Side-chain swaps in a nanobody against SdhE

A proline, its side chain closed into a rigid ring, sat in a loop beside a helical face of the target, the bacterial FAD assembly factor SdhE. The binder was a nanobody (VHH).

Target sequence: MEHDLIVNHLTKLHWACRRGMLELDVLLGNFLKEAYPGLPVEEKKIFVELLECADTDLFAWLLGQEKPAEGKFAKITEAIRCHAQSRVQL

Starting nanobody: QVQLQESGGGLVQAGGSLRVSCAASGRISRFNSVAWFRQAPGKEREFLAAMILNVFTVYGDSVRGRFTISRDYAKNSVDLQLDGLRPEDTAVYYCAASRTAIDYESPEEYDYWGQGTQVTVSS

The two are predicted to dock like this:
């Protein structure tokens, strides 16, 4: 029940995506708007968990060169990076 | 303009296997979704599998457990391994790609289509 409420609550998710860093805010916000609705439910839950990580970790994984130490975030962080790349392709 | 080209189709006996590949002229990982569909004579296109955001895989109910979608970075392709083939699997197999798909099982969400590759399964 609690996961279902968070997963489907766009206002809470939009707020959680605002980290106070322009590049990170844009990347997470675009992913939430454009890719998140199509994710399988299990992966939506992992995205919600990812948003609980520290900003420095998110920056390193999504905009930098580091991979998450925890294996459960490996796919979702790659998906967010892939989405960012697909937005600039024409 | 990105173009999609399917390959690997052919004739195979029932119980056999084939691997079909979908290659793109540009980086295939730039698509939000790359999917395989098939269309048998007299039927509508059927969703088989999709590679979502380069990492997530989803399957249609009719092929779960028999078909496996995968990414081949060296070939810049999204492949579909077809195992346990039956005469009912005879169809043209199509690759499709979208930069924006949310309903990845719907053919209407895909903007780029290959010409298809024929798979024929004899009894």
């Amino acid at each position: 029940m609690e996961h279902d409420l968070i997963v489907n609550h766009l206002t809470k998710l939009h707020w959680a995506c605002r980290r106070g860093m322009l590049e990170l805010d844009v990347l997470l916000g675009n992913f939430l708007k454009e890719a998140y609705p199509g994710l399988p439910v299990e992966e939506k839950k992992i995205f919600v968990e990812l948003l609980e990580c520290a900003d420095t970790d998110l920056f390193a994984w999504l905009l930098g060169q580091e991979k998450p130490a925890e294996g459960k975030f490996a796919k979702i962080t790659e998906a967010i990076r892939c989405h960012a790349q697909s937005r600039v392709q024409l | 303009q990105v173009q999609l080209q399917e390959s690997g189709g052919g004739l195979v006996q029932a119980g056999g296997s084939l691997r079909v590949s979908c290659a793109a002229s540009g980086r295939i990982s730039r698509f939000n979704s790359v999917a395989w569909f098939r269309q048998a004579p007299g039927k509508e296109r059927e969703f088989l599998a999709a590679m979502i955001l380069n990492v997530f895989t989803v399957y249609g109910d009719s092929v779960r457990g028999r078909f496996t979608i995968s990414r081949d970075y060296a070939k810049n392709s999204v492949d579909l391994q077809l195992d346990g083939l039956r005469p009912e699997d005879t169809a043209v197999y199509y690759c499709a790609a979208s930069r924006t798909a949310i309903d990845y099982e719907s053919p209407e969400e895909y903007d780029y289509w290959g010409q298809g590759t024929q798979v024929t399964v004899s009894s």

All structures and effects on binding were computed with a model, and none was measured. Each mutant was made from and compared with the template, meaning the best design up to that point. Residues are numbered sequentially along each chain, without an antibody numbering scheme.

(1) Arg27Asn + Asn32Lys, both in CDR1, was computed to be unfavorable. Position 27 had no lasting target contact before or after. Asn32 had only grazed the target's Glu34 and Ser86, whereas Lys32 hydrogen-bonded to the Glu34 backbone and lay against Ala35. Elsewhere, the binder's Asn54 lost contact with the target's Cys82. A new hydrogen bond did not guarantee a better design.

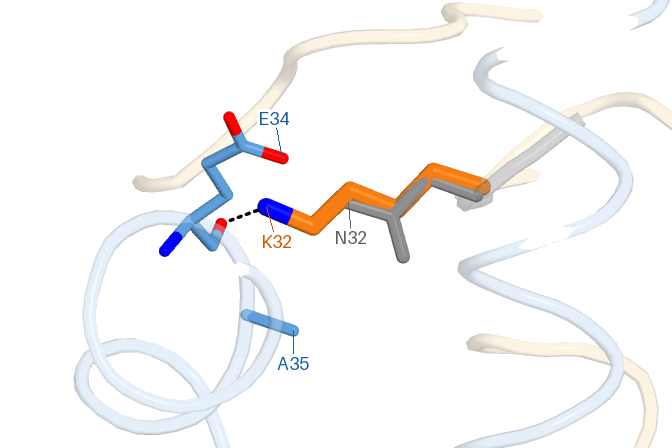
Asn32Lys is shown with the old side chain in gray, the new one in orange and target residues Glu34 and Ala35 in blue. In every panel, a dashed line is a polar contact in that particular model; the text counts only contacts that most of the models share.

(2) Ile102Gly, in CDR3, was computed to be neutral, and the template stayed. Isoleucine had rested on the target's Pro37, while glycine just brushed Gly38. The nanobody shifted, bringing its Val58 and Tyr104 onto the target's loop proline, Pro40, and its Ala101 onto Ala35. It also let go of the target's Cys82 and His83, so gains and losses may have cancelled.

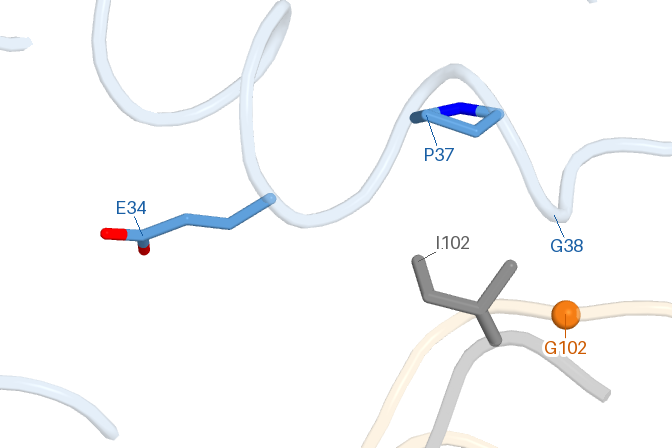
Ile102Gly is shown with target residues Glu34, Pro37 and Gly38.

(3) For Ile102Phe, the computed effect was unfavorable. Where isoleucine had met the target's Pro37, the mutant could not be placed reliably. The larger, rigid ring may have been hard to accommodate, though no contacts were available to confirm this.

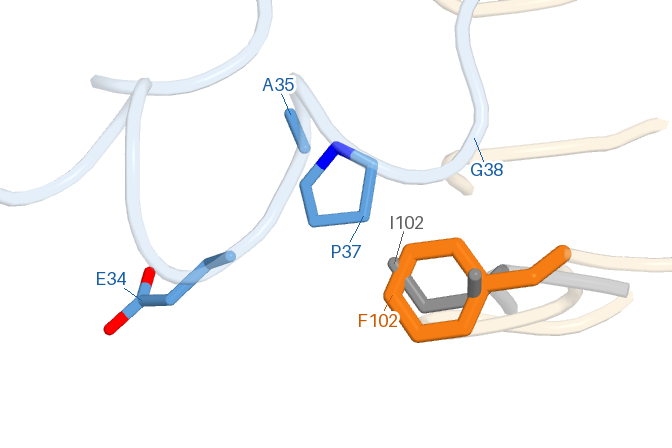
Ile102Phe is shown with target residues Glu34, Ala35, Pro37 and Gly38.

(4) Arg99Trp, in CDR3, made little computed difference and was not kept. Arginine's hydrogen bond to the backbone of the target's Ser86 gave way to tryptophan leaning on Gln89, and the binder's Ala101 reached the target's Ala35. Trading a polar contact for packing apparently came out even.

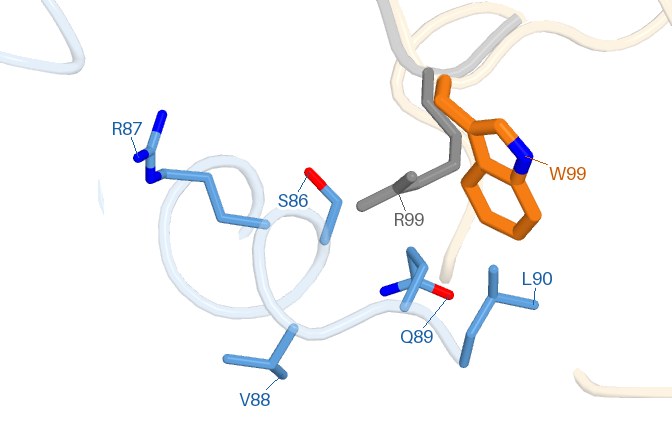
Arg99Trp is shown with target residues Ser86 through Leu90.

(5) The CDR2 swap Asn54Asp was computed to be unfavorable. Asparagine had sat against the target's helical Cys82, and the aspartate mutant had no dependable binding geometry. Since the two side chains are nearly the same shape, the added negative charge was a plausible cause, perhaps through repulsion from the target's nearby Glu78.

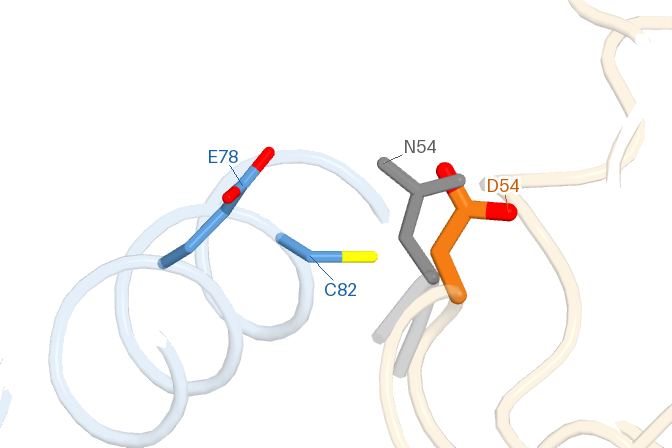
Asn54Asp is shown with target residues Glu78 and Cys82.

(6) Phe56Ile + Ile102Glu was computed to be favorable and became the template. In CDR2, Phe56 had spanned the target's Leu39, Glu43, Lys75, Ile76 and Ala79, whereas the smaller isoleucine met Pro40 and Glu43. Glu102 kept its predecessor's contact with the target's Pro37. As the nanobody repositioned, its Val58 and Tyr104 closed on Pro40, its Asn32 hydrogen-bonded to the target's Glu34 backbone, and its Val55 left Lys75. Covering the nonpolar proline ring may have helped, but neither swap was tested alone.

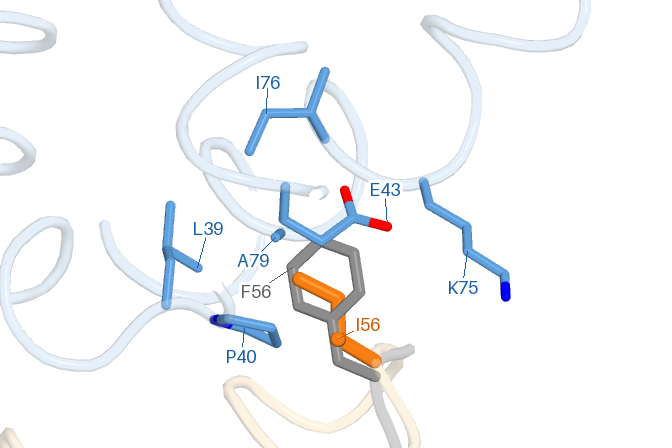
Phe56Ile is shown with target residues Leu39, Pro40, Glu43, Lys75, Ile76 and Ala79.

(7) Leu53Arg + Tyr104Ser was computed to be strongly unfavorable. Leu53, in CDR2, had nestled among the target's Phe31, Ala35, Ala79 and His83, and Tyr104, in CDR3, had covered Pro40. No trustworthy complex emerged for the mutant. Putting a charge into a largely nonpolar patch and removing a ring from the proline could each have done harm.

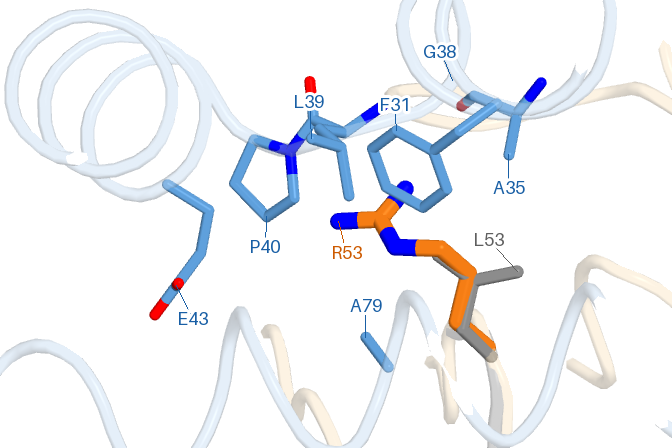
Leu53Arg is overlaid on the earlier design's pose, with target residues including Phe31, Ala35 and Ala79.

(8) The computed result for Ile52Asp + Val58Pro, both in CDR2, was highly unfavorable. Both original side chains had lain against the target's Pro40, and the mutant's placement was uncertain. Aspartate is costly to bury against a nonpolar ring, and proline restricts the backbone, so either swap might have been responsible.

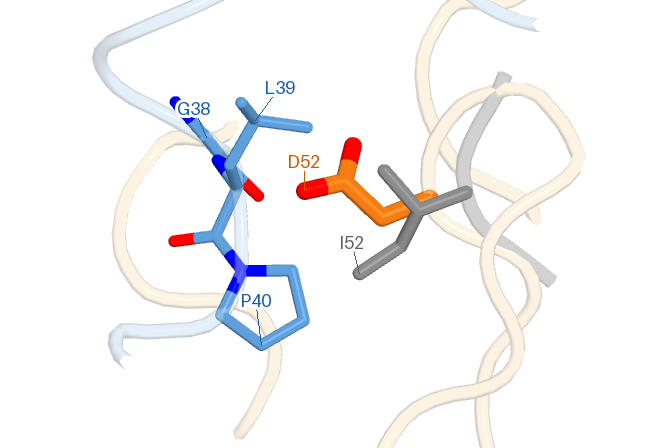
Ile52Asp is overlaid on the earlier design's pose, with target residues Gly38, Leu39 and Pro40.

(9) Ser29Ala + Tyr104Gln was computed to be about even with the template and was set aside. Position 29, in CDR1, only skimmed the target's Ser86 in either form. Gln104 exchanged tyrosine's packing against the target's Pro40 for a hydrogen bond to the Gly38 backbone. The binder's Val55 regained the target's Lys75, but its Asn32 lost the bond to Glu34 and its Leu53 parted from Ala35. A ring at position 104 thus seemed replaceable by a suitable polar group.

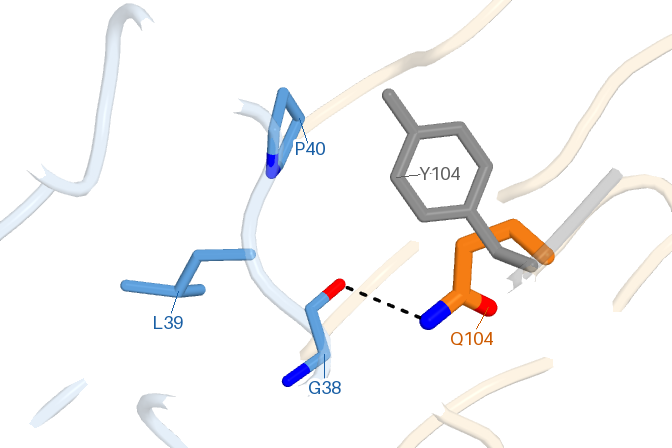
Tyr104Gln is shown with target residues Gly38, Leu39 and Pro40.

(10) With Asn32Tyr + Thr57Glu, the computed change was favorable, and both swaps were carried forward. Asn32 had hydrogen-bonded to the target's backbone at Glu34; tyrosine did so at Ala35 and also rested against Ala35 and Gly38, small residues that leave room for a ring. In CDR2, Thr57 had lacked a steady partner, whereas glutamate formed a salt bridge with the target's Lys75. The binder's Ala101 replaced its Leu53 on Ala35, and its Glu102 came off the target's Pro37. The ring, the charge pair or both could explain the gain.

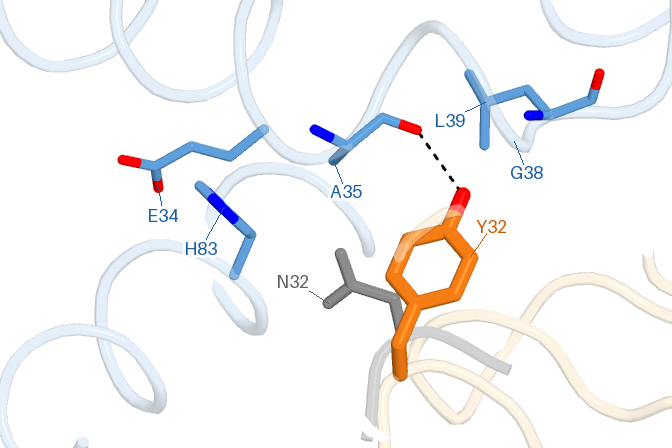
Asn32Tyr is shown with target residues Glu34, Ala35, Gly38, Leu39 and His83.

(11) Glu102Gly was computed to be favorable and entered the template. Both residues merely grazed the target's Gly38, so the contacts did not explain the result. Shedding an unpaired charge or freeing the CDR3 backbone may have helped. Glycine had been neutral in mutant 2, but there it replaced isoleucine in a different template.

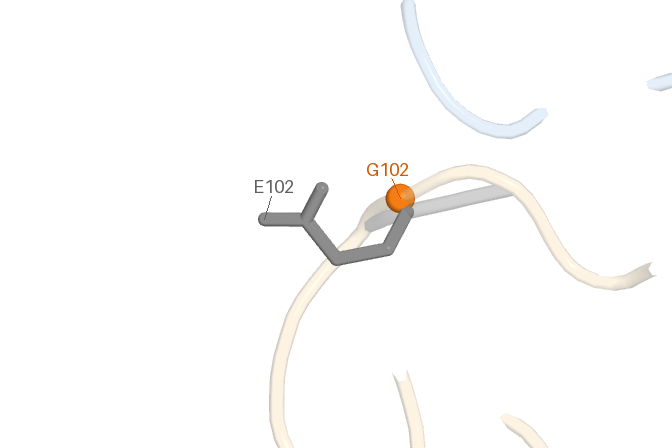
Glu102Gly is shown with no target residue near enough to be drawn.

(12) In CDR1, Arg30Tyr was computed to be neutral, so arginine stayed. Arginine had hydrogen-bonded to Gln89, near the target's C terminus, while tyrosine found no lasting partner. That bond probably contributed little.

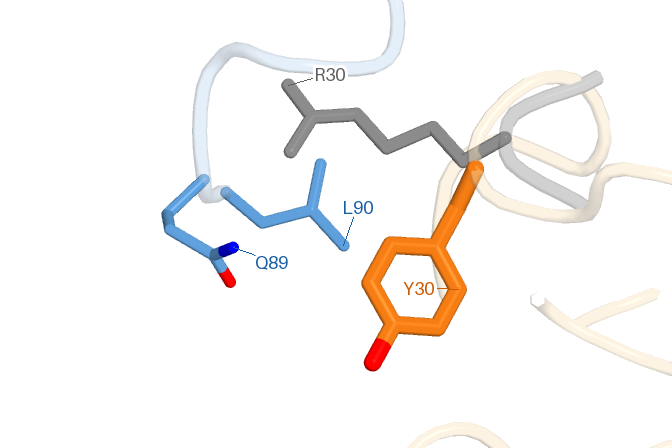
Arg30Tyr is shown with target residues Gln89 and Leu90.

(13) Tyr104Phe left computed binding essentially unchanged and was not adopted. Either ring lay against the target's Pro40, suggesting that the hydroxyl was dispensable. The binder's Arg30 added packing and a backbone hydrogen bond with the target's Gln89, and its Ile56 reached Ala79, without evident benefit.

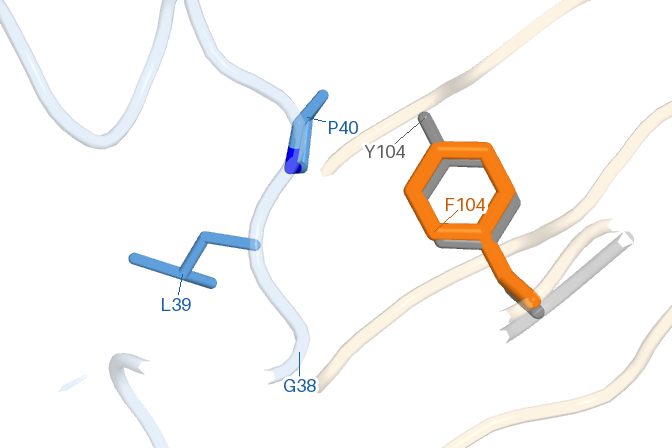
Tyr104Phe is shown with target residues Gly38, Leu39 and Pro40.

(14) Arg30Val + Ile52Leu was computed to be neither favorable nor unfavorable, leaving the template in place. Valine lost arginine's hydrogen bond to the target's Gln89 and only brushed that residue and Ser86. Ile52 by now just skirted the target's Gly38, Leu39 and Pro40, and the similarly nonpolar leucine skirted Gly38 and Pro40. The binder's Leu53 recovered the target's Ala35 as its Tyr104 slipped off Pro40, possibly an even trade.

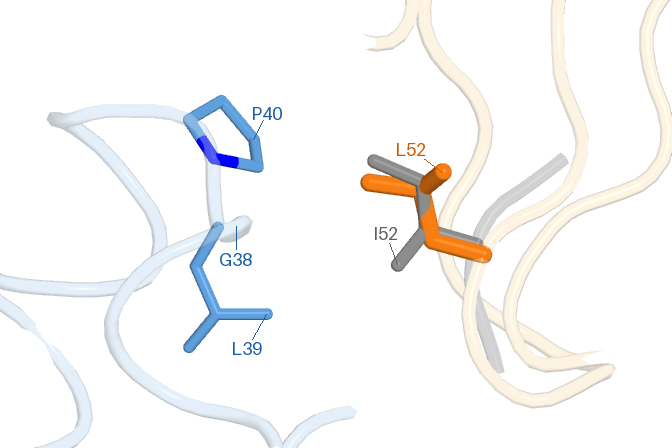
Ile52Leu is shown with target residues Gly38, Leu39 and Pro40.

(15) Arg30Tyr + Val55Pro was computed to be unfavorable. Tyr30 again gave up the bond to the target's Gln89. In CDR2, Val55 had touched Lys75, Glu78 and Ala79 on a target helix, and proline kept only the first two, although the binder's Ile56 picked up Ala79 and its Leu53 reached Cys82. Because Arg30Tyr alone had been neutral on this template, Val55Pro was the likely cause, perhaps through a poorer fit or a constrained loop.

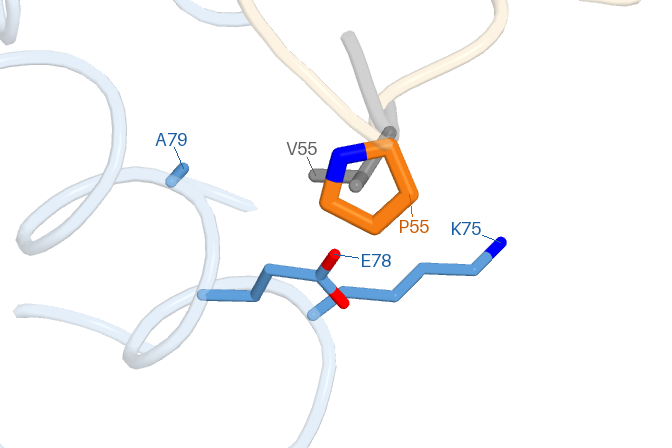
Val55Pro is shown with target residues Lys75, Glu78 and Ala79.

(16) Val55His + Ala101Lys had a strongly unfavorable computed effect. Val55 had fitted against the target's Lys75, Glu78 and Ala79, and Ala101, in CDR3, against Ala35. The mutant could not be positioned with confidence. Both swaps put larger, polar side chains where small nonpolar ones had met helices, so crowding was plausible at either site.

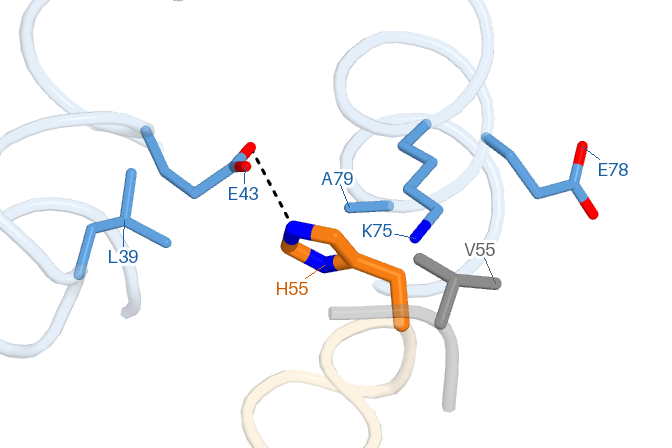
Val55His is shown with target residues Leu39, Glu43, Lys75, Glu78 and Ala79.

The best design overall was mutant 11, which differed from the start by Asn32Tyr + Phe56Ile + Thr57Glu + Ile102Gly. It was computed to be far more favorable than the starting nanobody, and its interface was predicted with confidence.

Final nanobody: QVQLQESGGGLVQAGGSLRVSCAASGRISRFYSVAWFRQAPGKEREFLAAMILNVIEVYGDSVRGRFTISRDYAKNSVDLQLDGLRPEDTAVYYCAASRTAGDYESPEEYDYWGQGTQVTVSS

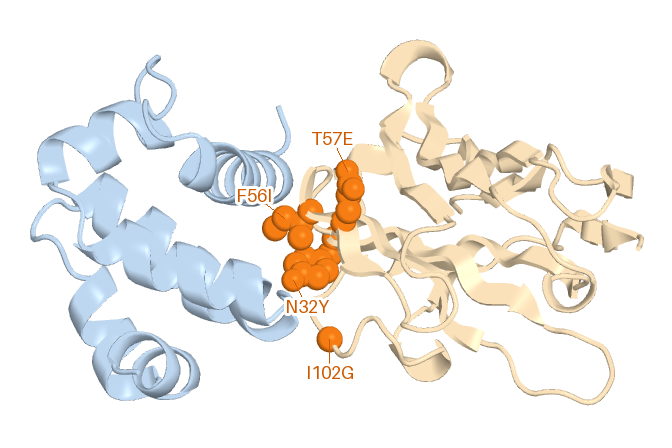
The whole final complex is shown with the target in pale blue, the binder in pale orange and the side chains that differ from the start as orange spheres.

The predictions favored a binder with a compact, nonpolar CDR2. Its Leu53 lay against the target's Phe31, Ala79 and His83, and its Val55 against Lys75, Glu78 and Ala79. The binder's Ile56, Val58 and Tyr104 surrounded the target's Pro40, with phenylalanine or glutamine tolerated at 104. At the target's Ala35, the favored partners were a small Ala101 and a Tyr32 offering both a ring and a hydrogen bond. That tyrosine arrived together with Glu57, whose salt bridge to the target's Lys75 was not among the final design's steady contacts. Glycine was preferred to glutamate at binder position 102, while positions 30 and 99 tolerated the swaps tried.

The predictions argued against aspartate at binder position 54, phenylalanine at 102 and probably proline at 55. The largest computed losses all came from paired swaps that included a charge in place of a nonpolar contact residue, at binder position 52, 53 or 101.